The target is a bacterial STAS/SEC14 domain-containing protein, or possibly one domain of it, with this sequence: MLEHGSFSMEINAQTLIIRCYGAWNIQTVIRMCQEYKEHVNSISDSPWACLVDFTQWELSTPEMWEHIDELNEWGNANNQKFEAVVCSLSIQKHLMEISHDVLTNVDARFFDNLTQAYEWLDEVGVYQQ

Its site is mostly helical. One stretch carries P62, W65 and the acidic E66, D69 and E73, just after a loop formed by L59, S60 and T61. Another carries I91, H94, L95, I98, S99, D101 and V102.

The binder is a 117-residue nanobody that starts as: QVQLAESGGGLVQPGGSLRLSCSASGGISGIVVMGWYRQAPGKQRELVASIKGYGKGRTNYADSVKGRFTISRDNVEKRVYLEMNNLKPEDTAVYYCNAVTNTAQYWGQGTQVTVSS

Predicted structure:
């Protein structure tokens, strides 16, 4: 089954930046989880952060959230310390708040825009502006 | 149109028990989480308990109710239950059922729980 929706990833210092686009099917979710771990491998020996850019993301199927819970459990157990989320829709924020229940070692925050998220990540020492 | 219906509220003495039930009608699909919120007069609505609609049904509880309340679900019937034990006067509130899908959240009309001697 073909992927629908897209994402891009990059590393800045100790931060993985994920930019999400459109509506995802489960194949896109699975590939995202695989690539997430591949990128983080280069920084996970030390405290790291994720910046989730949902400003152009629509949503996925409900099945996404089981995969996200597993990915979050992995990050929690593998030196993740920060997560910044930028959402355009209140339902996206609410769903992400629910998914963050497994992040017991992570300072997870929501921001109104990317600029504020970058400022926070720079302040905590994981991002270079 | 999707509607959530709560039942099981009422008046109970301190130390007593109640069981709340919530059902979804109108063909709700793709539930990610269901749960219960409560609001006492003059207070903000707060999460009491939630249960995920996928996987093993991971639960989450407010600290003030841990060990006393238990949430459970029936995914076939789209129902969620809240067993409330060892009730205290501070548990007095209107309890609202909540269901969240990928696209929206839905609220019930609320059921009153009053814990008073």
């Amino acid at each position: 089954m073909l992927e629908h929706g897209s994402f891009s990833m990059e590393i800045n210092a100790q931060t993985l930046i994920i930019r999400c686009y459109g509506a995802w099917n489960i194949q896109t979710v699975i590939r995202m989880c695989q690539e997430y771990k591949e990128h983080v491998n280069s920084i996970s020996d030390s405290p790291w952060a994720c910046l989730v850019d949902f400003t152009q993301w629509e949503l996925s199927t409900p099945e996404m959230w089981e995969h996200i819970d597993e990915l979050n459990e992995w990050g929690n157990a593998n030196n993740q310390k920060f997560e910044a989320v930028v959402c355009s829709l209140s339902i996206q924020k609410h769903l992400m708040e629910i998914s963050h229940d497994v992040l017991t070692n992570v300072d997870a925050r929501f921001f109104d825009n990317l600029t504020q998220a970058y400022e926070w990540l720079d302040e905590v020492g994981v991002y270079q502006q | 149109q999707v509607q959530l219906a709560e039942s099981g509220g009422g008046l109970v003495q301190p130390g007593g028990s109640l069981r709340l039930s919530c059902s979804a009608s109108g063909g709700i699909s793709g539930i990610v989480v269901m749960g219960w919120y409560r609001q006492a007069p003059g207070k903000q609505r707060e999460l009491v308990a939630s249960i995920k609609g996928y996987g093993k049904g991971r639960t989450n509880y407010a600290d003030s109710v841990k060990g006393r309340f238990t949430i459970s679900r029936d995914n076939v019937e789209k129902r969620v239950y809240l067993e409330m034990n060892n009730l205290k006067p501070e548990d007095t509130a209107v309890y609202y059922c909540n269901a969240v899908t990928n696209t929206a959240q839905y609220w019930g009309q609320g059921t009153q729980v009053t814990v008073s001697s």

Numbering runs sequentially along each chain and follows no antibody scheme. Every structure here is predicted, and every binding outcome is computed from those structures rather than measured. Each trial is compared with the baseline, the best design so far. Changes are always to the binder, and the partners they contact belong to the target.

For Q105Y, in CDR3, predicted binding to the target is lower. Glutamine packs against the target's H94 and hydrogen-bonds to it. Tyrosine keeps the packing and reaches I91 as well, but loses the hydrogen bond, which suggests that the extra surface does not repay the lost polar contact. The baseline keeps Q105.

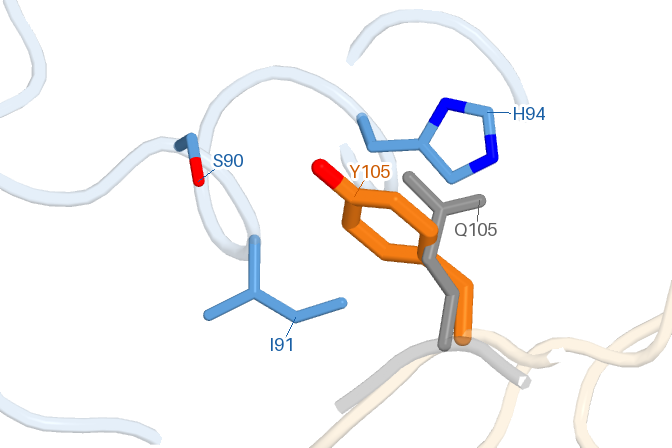
Q105Y beside target S90, I91 and H94, with the old side chain in gray, the new one in orange and target residues in blue. Only one of the repeated predictions is pictured each time, with dashes for its possible hydrogen bonds; the text goes by what most predictions agree on, which may be fewer bonds.

Variant Y54E/R58E, in CDR2, is predicted to be strongly affinity-lowering. In the baseline, Y54 lies against W65, E66 and D69 and hydrogen-bonds to D69, while R58 rests on V102. The variant cannot be placed on the target with confidence. Two new carboxylates facing an acidic surface plausibly cause repulsion, though neither change can be blamed alone.

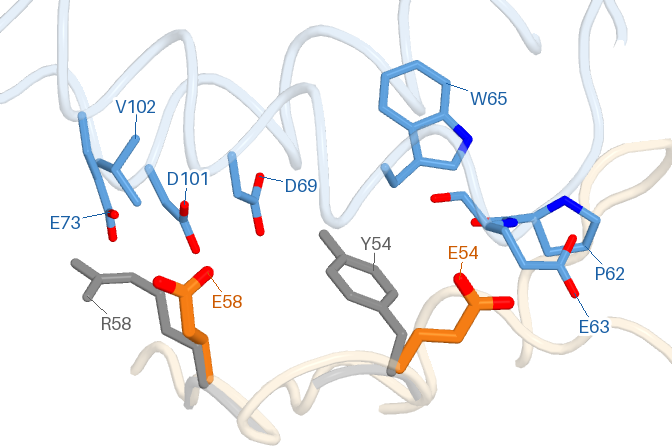
Y54E/R58E laid onto the earlier design's pose, with target residues including W65, D69, D101 and V102.

The computed effect of Y54F/R58P is strongly negative. Phenylalanine, lacking tyrosine's hydroxyl, finds no lasting contact, and proline only grazes D69. The binder's K52 also loses its salt bridge to D101, although framework residue N60 gains a hydrogen bond there. Proline restricts the backbone and may disturb CDR2, so this is no clean test of the hydroxyl.

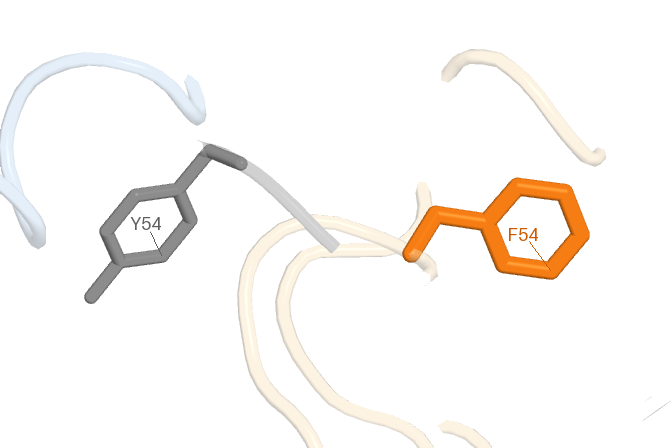
Y54F with the old binder laid onto the new pose, where no target residue is close enough to be drawn.

For G30D/K52R, predicted binding is higher. Position 30, in CDR1, only brushes P62 before and after. In CDR2, arginine keeps lysine's salt bridges to D69 and D101 and adds a hydrogen bond to the backbone of I98, while the binder's N102 loses one to the backbone of T61. Arginine's broad guanidinium group can serve several acceptors at once, making it the likelier contributor, but the pair is not separated. Both changes enter the baseline.

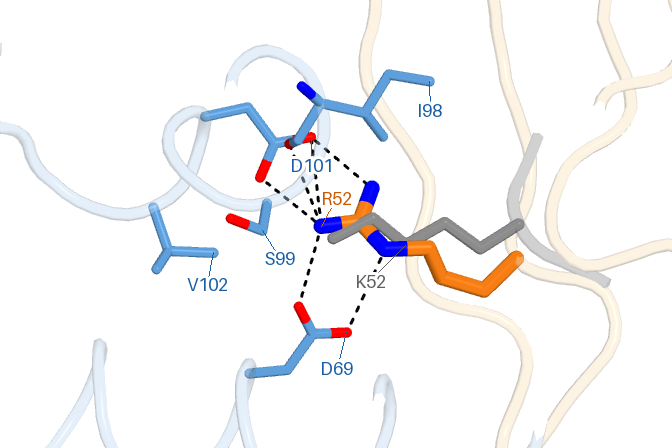
K52R among target D69, I98, S99, D101 and V102.

Variant T103S, in CDR3, is predicted to be affinity-preserving. Threonine and serine both sit at the fringe of L59 and I91, so the missing methyl group apparently does little at the interface. The baseline keeps threonine.

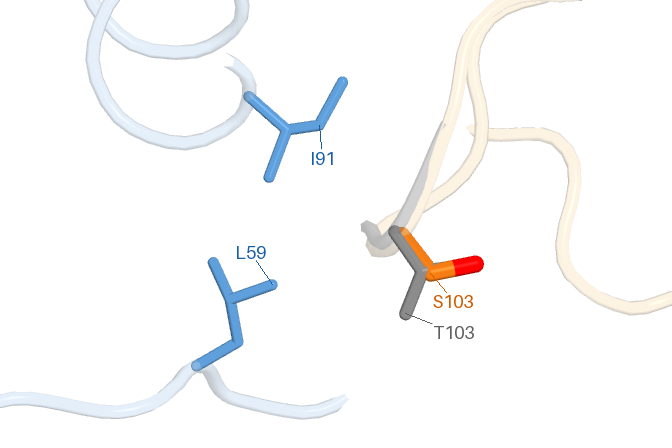
T103S near target L59 and I91.

The modelled effect of V32L/G55N is positive. In CDR1, valine packs on P62, W65 and L95, whereas the larger leucine touches them only lightly. In CDR2, G55 merely skims E66, but asparagine packs against D69 and hydrogen-bonds to it, as Y54 gives up both kinds of contact with that residue. R58 also gains a hydrogen bond to the backbone of D101. An amide is a reasonable partner for a carboxylate, though the credit belongs to the pair. Both changes are carried forward.

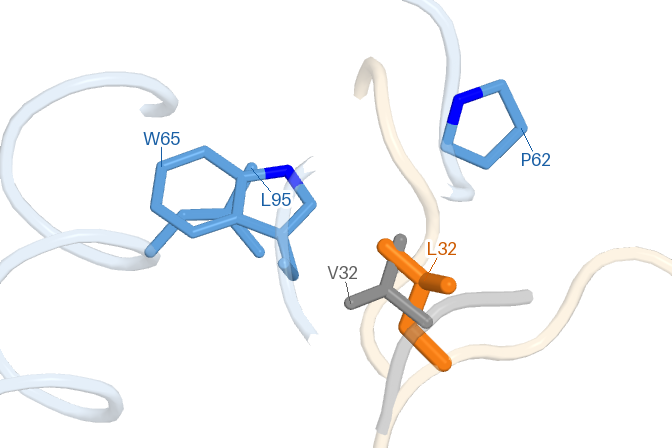
V32L beside target P62, W65 and L95.

For R52H/T103I, binding is expected to be lower. Histidine packs on I98 but loses arginine's two salt bridges and its backbone hydrogen bond. Isoleucine at 103 stays as peripheral as threonine. The binder's D30 and L32 gain packing, while R58 and N102 each lose a hydrogen bond. Histidine is shorter and usually uncharged, so it probably cannot span the two aspartates.

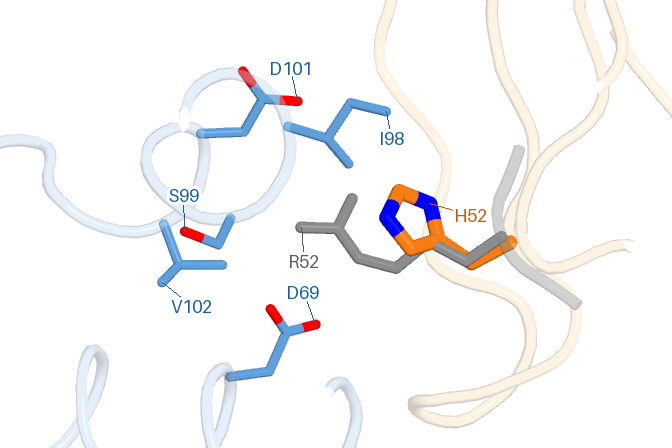
R52H with target D69, I98, S99, D101 and V102.

Variant L32K/Q105N is modelled as strongly affinity-lowering. Lysine packs on P62 and hydrogen-bonds to its backbone, but brings a charge to the largely nonpolar patch that leucine borders. Asparagine, one carbon shorter than glutamine, still packs on H94 without hydrogen-bonding to it. Either change could contribute to the drop.

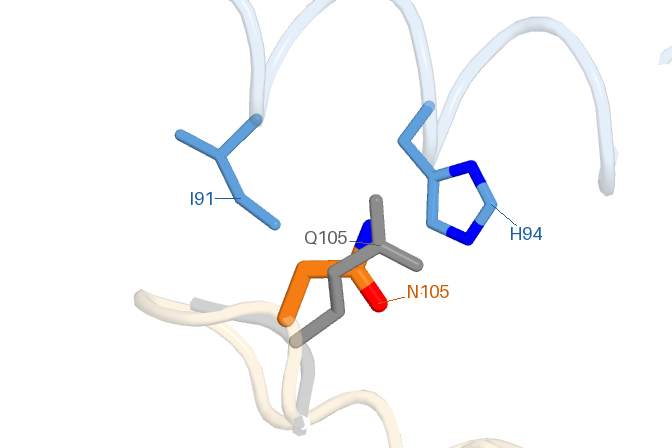
Q105N next to target I91 and H94.

The predicted effect of R52P/Y54I is strongly negative. The variant gives up the arginine that bridges D69 and D101, along with the ring that rests on W65 and E66, and no reliable pose emerges. Neither replacement offers a side-chain hydrogen bond to this acidic surface, and proline may also distort the loop.

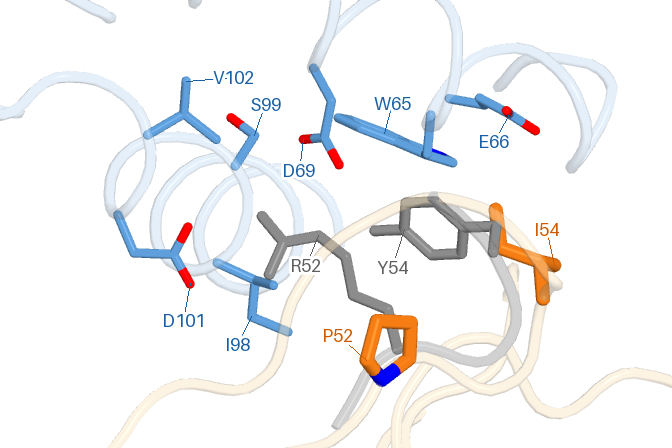
R52P/Y54I laid onto the earlier design's pose, with target residues including W65, E66, D69 and D101.

For R52W/A104P, computed binding is much lower. Again the complex cannot be modelled confidently, so there are no new contacts to read. Tryptophan puts a bulky neutral ring where arginine pairs with two acids. A104 has only a glancing contact with I91, but proline there could reshape CDR3.

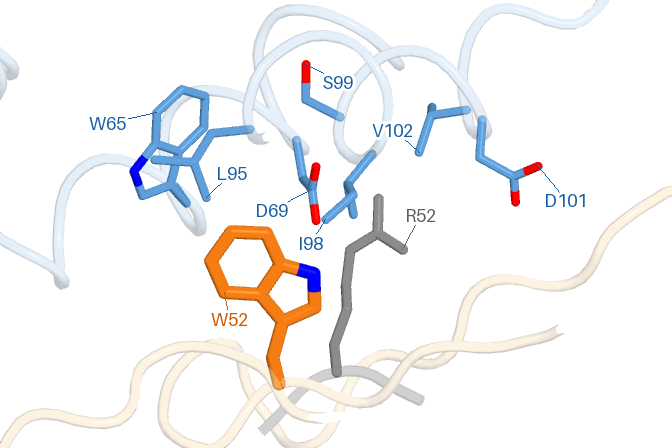
R52W amid target residues including W65, D69, I98 and D101.

Variant N55E/T103L is predicted to be affinity-lowering. Glutamate loses asparagine's hydrogen bond and packing with D69 and only grazes E66, while leucine at 103 stays at the edge of I91. Y54 recovers its hydrogen bond to D69 and L32 packs on P62 and W65, without making up the difference. A likely reading is that the target's acids disfavor another negative charge beside them.

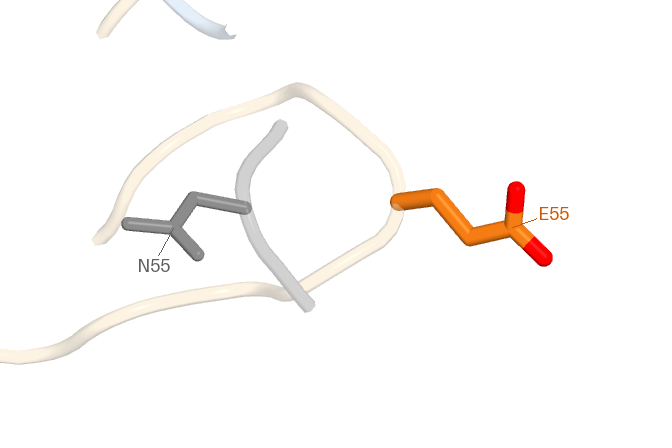
N55E with the old binder laid onto the new pose, where no target residue lies near enough to be drawn.

The modelled effect of R52M/A104W is strongly negative. Methionine is long and flexible, and it packs on I98, but it makes none of arginine's polar contacts. Tryptophan at 104, for all its size, scarcely meets I91. The binder's R58 picks up a salt bridge to D69 and its N60 a hydrogen bond to D101, yet these appear to be poor substitutes for a charge at 52.

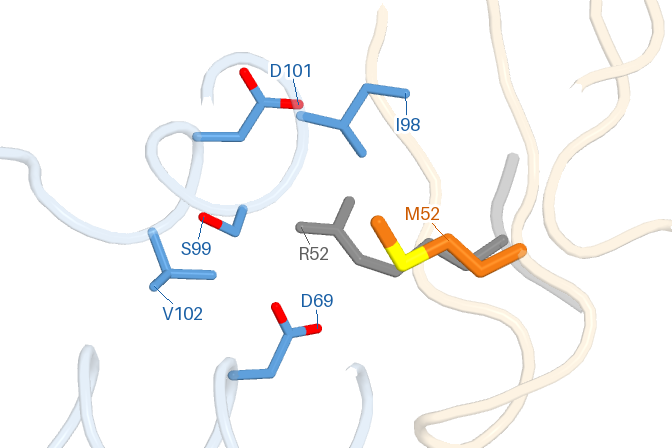
R52M with target D69, I98, S99, D101 and V102.

For Y54H/N102D, predicted binding is much lower. Histidine keeps tyrosine's contact with E66 but loses W65. In CDR3, aspartate still packs on P62 but loses asparagine's hydrogen bonds to W65 and the backbone of S60. The two side chains have nearly the same shape, but only asparagine can donate a hydrogen bond, which may matter here. The losses at the two positions cannot be weighed separately.

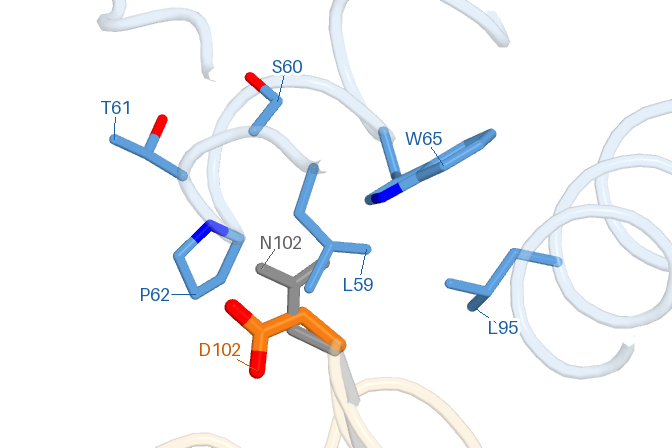
N102D near target residues including S60, T61, P62 and W65.

Variant V100L, in CDR3, is predicted to be affinity-enhancing. Valine packs on H94, L95 and I98, and leucine on just H94 and L95. Elsewhere L32 settles onto P62, while R58 loses its hydrogen bond to the backbone of D101 and N102 loses its bond to W65. These contacts do not explain the gain, though the longer side chain may fit the helix surface more snugly. As a single change it earns the credit, and it joins the baseline.

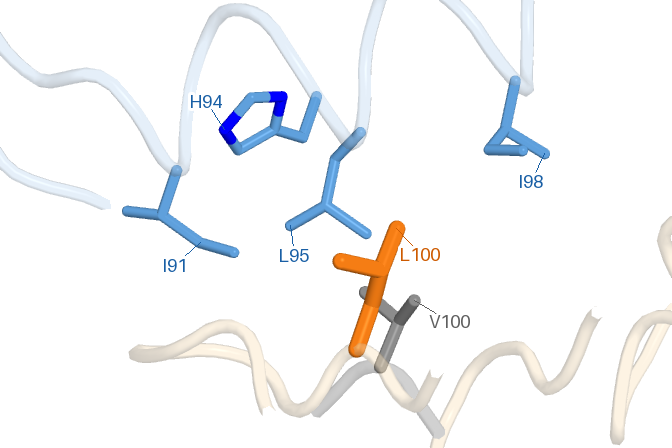
V100L against target I91, H94, L95 and I98.

The computed effect of R52G/T103S is strongly negative. Glycine makes no stable contact in place of arginine's salt bridges and hydrogen bond, and N55 loses its bond to D69 too. Y54 gains packing on D69 and I98, and R58 pairs with D69, without rescuing the design. Serine at 103 remains marginal and was neutral alone on an earlier baseline, so the loss of arginine is very probably responsible.

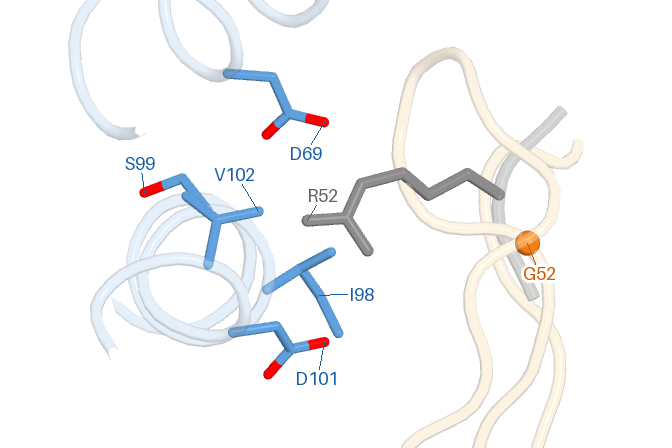
R52G with target D69, I98, S99, D101 and V102.

For T103A/A104S, predicted binding is steady. Both positions only brush I91 before and after, and N102 regains its hydrogen bond to W65. This part of CDR3 seems to accept small side chains, polar or not. The baseline is unchanged.

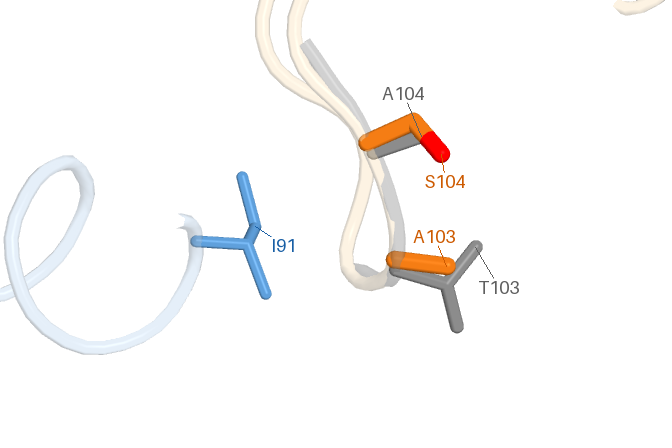
T103A/A104S beside target I91.

Variant R58T/L100Q is modelled as strongly affinity-lowering. In the current baseline, R58 forms a salt bridge with D101 and packs on V102, while L100 covers H94 and L95. Threonine removes the charge, and glutamine brings a polar amide to a nonpolar contact. No trustworthy pose results, and either change might be the cause.

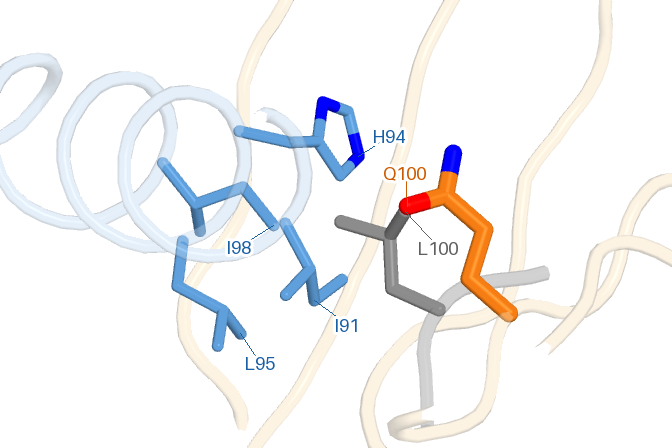
L100Q facing target I91, H94, L95 and I98.

The predicted effect of L32K, this time alone, is strongly negative. Lysine packs on P62 just as leucine does, and N102 even regains its hydrogen bond to W65, so the contacts do not account for the drop. A plausible cost is stripping water from a charged group near P62, W65 and L95 with no acid to pair with it. Lysine could therefore explain much of the earlier L32K/Q105N result as well.

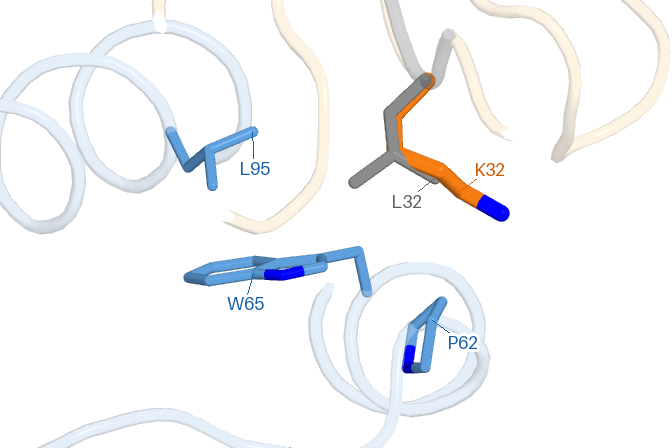
L32K beside target P62, W65 and L95.

The best design overall is the last baseline, G30D/V32L/K52R/G55N/V100L. It is predicted to bind far better than the starting nanobody, through a confidently modelled interface, and its sequence is: QVQLAESGGGLVQPGGSLRLSCSASGGISDILVMGWYRQAPGKQRELVASIRGYNKGRTNYADSVKGRFTISRDNVEKRVYLEMNNLKPEDTAVYYCNALTNTAQYWGQGTQVTVSS

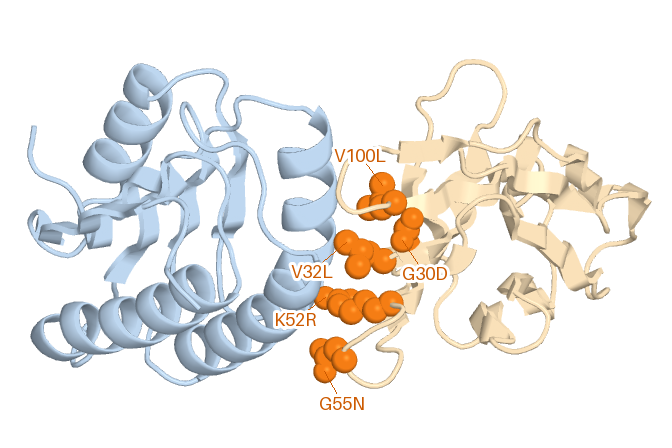
The whole final complex, with the target in pale blue, the binder in pale orange and side chains that differ from the start as orange spheres.

The predictions favor a binder that meets the target's acids with positive charges and hydrogen-bond donors from CDR2. Arginine at 52 is central, bridging D69 and D101 and reaching the backbone of I98. Around it, the preferred design has asparagine at 55 for D69, arginine at 58 for D101 and V102, and tyrosine at 54 against W65 and E66, although these positions were only changed in pairs.

On the less polar part of the site, the predictions favor leucine at 100 against H94 and L95 and a nonpolar residue at 32 beside P62, with the untested V33 resting on I98. Amides suit the nearby polar partners: asparagine at 102 for the backbone of S60, and glutamine at 105 for H94. Positions 103 and 104 make little contact and tolerate small substitutions.

The predictions disfavor an uncharged residue at 52, lysine at 32 and giving up the hydrogen bond from 105. With less certainty, because the changes came in pairs, they also argue against acids at 54, 55, 58 or 102, a polar residue at 100, and proline in the contacting loops.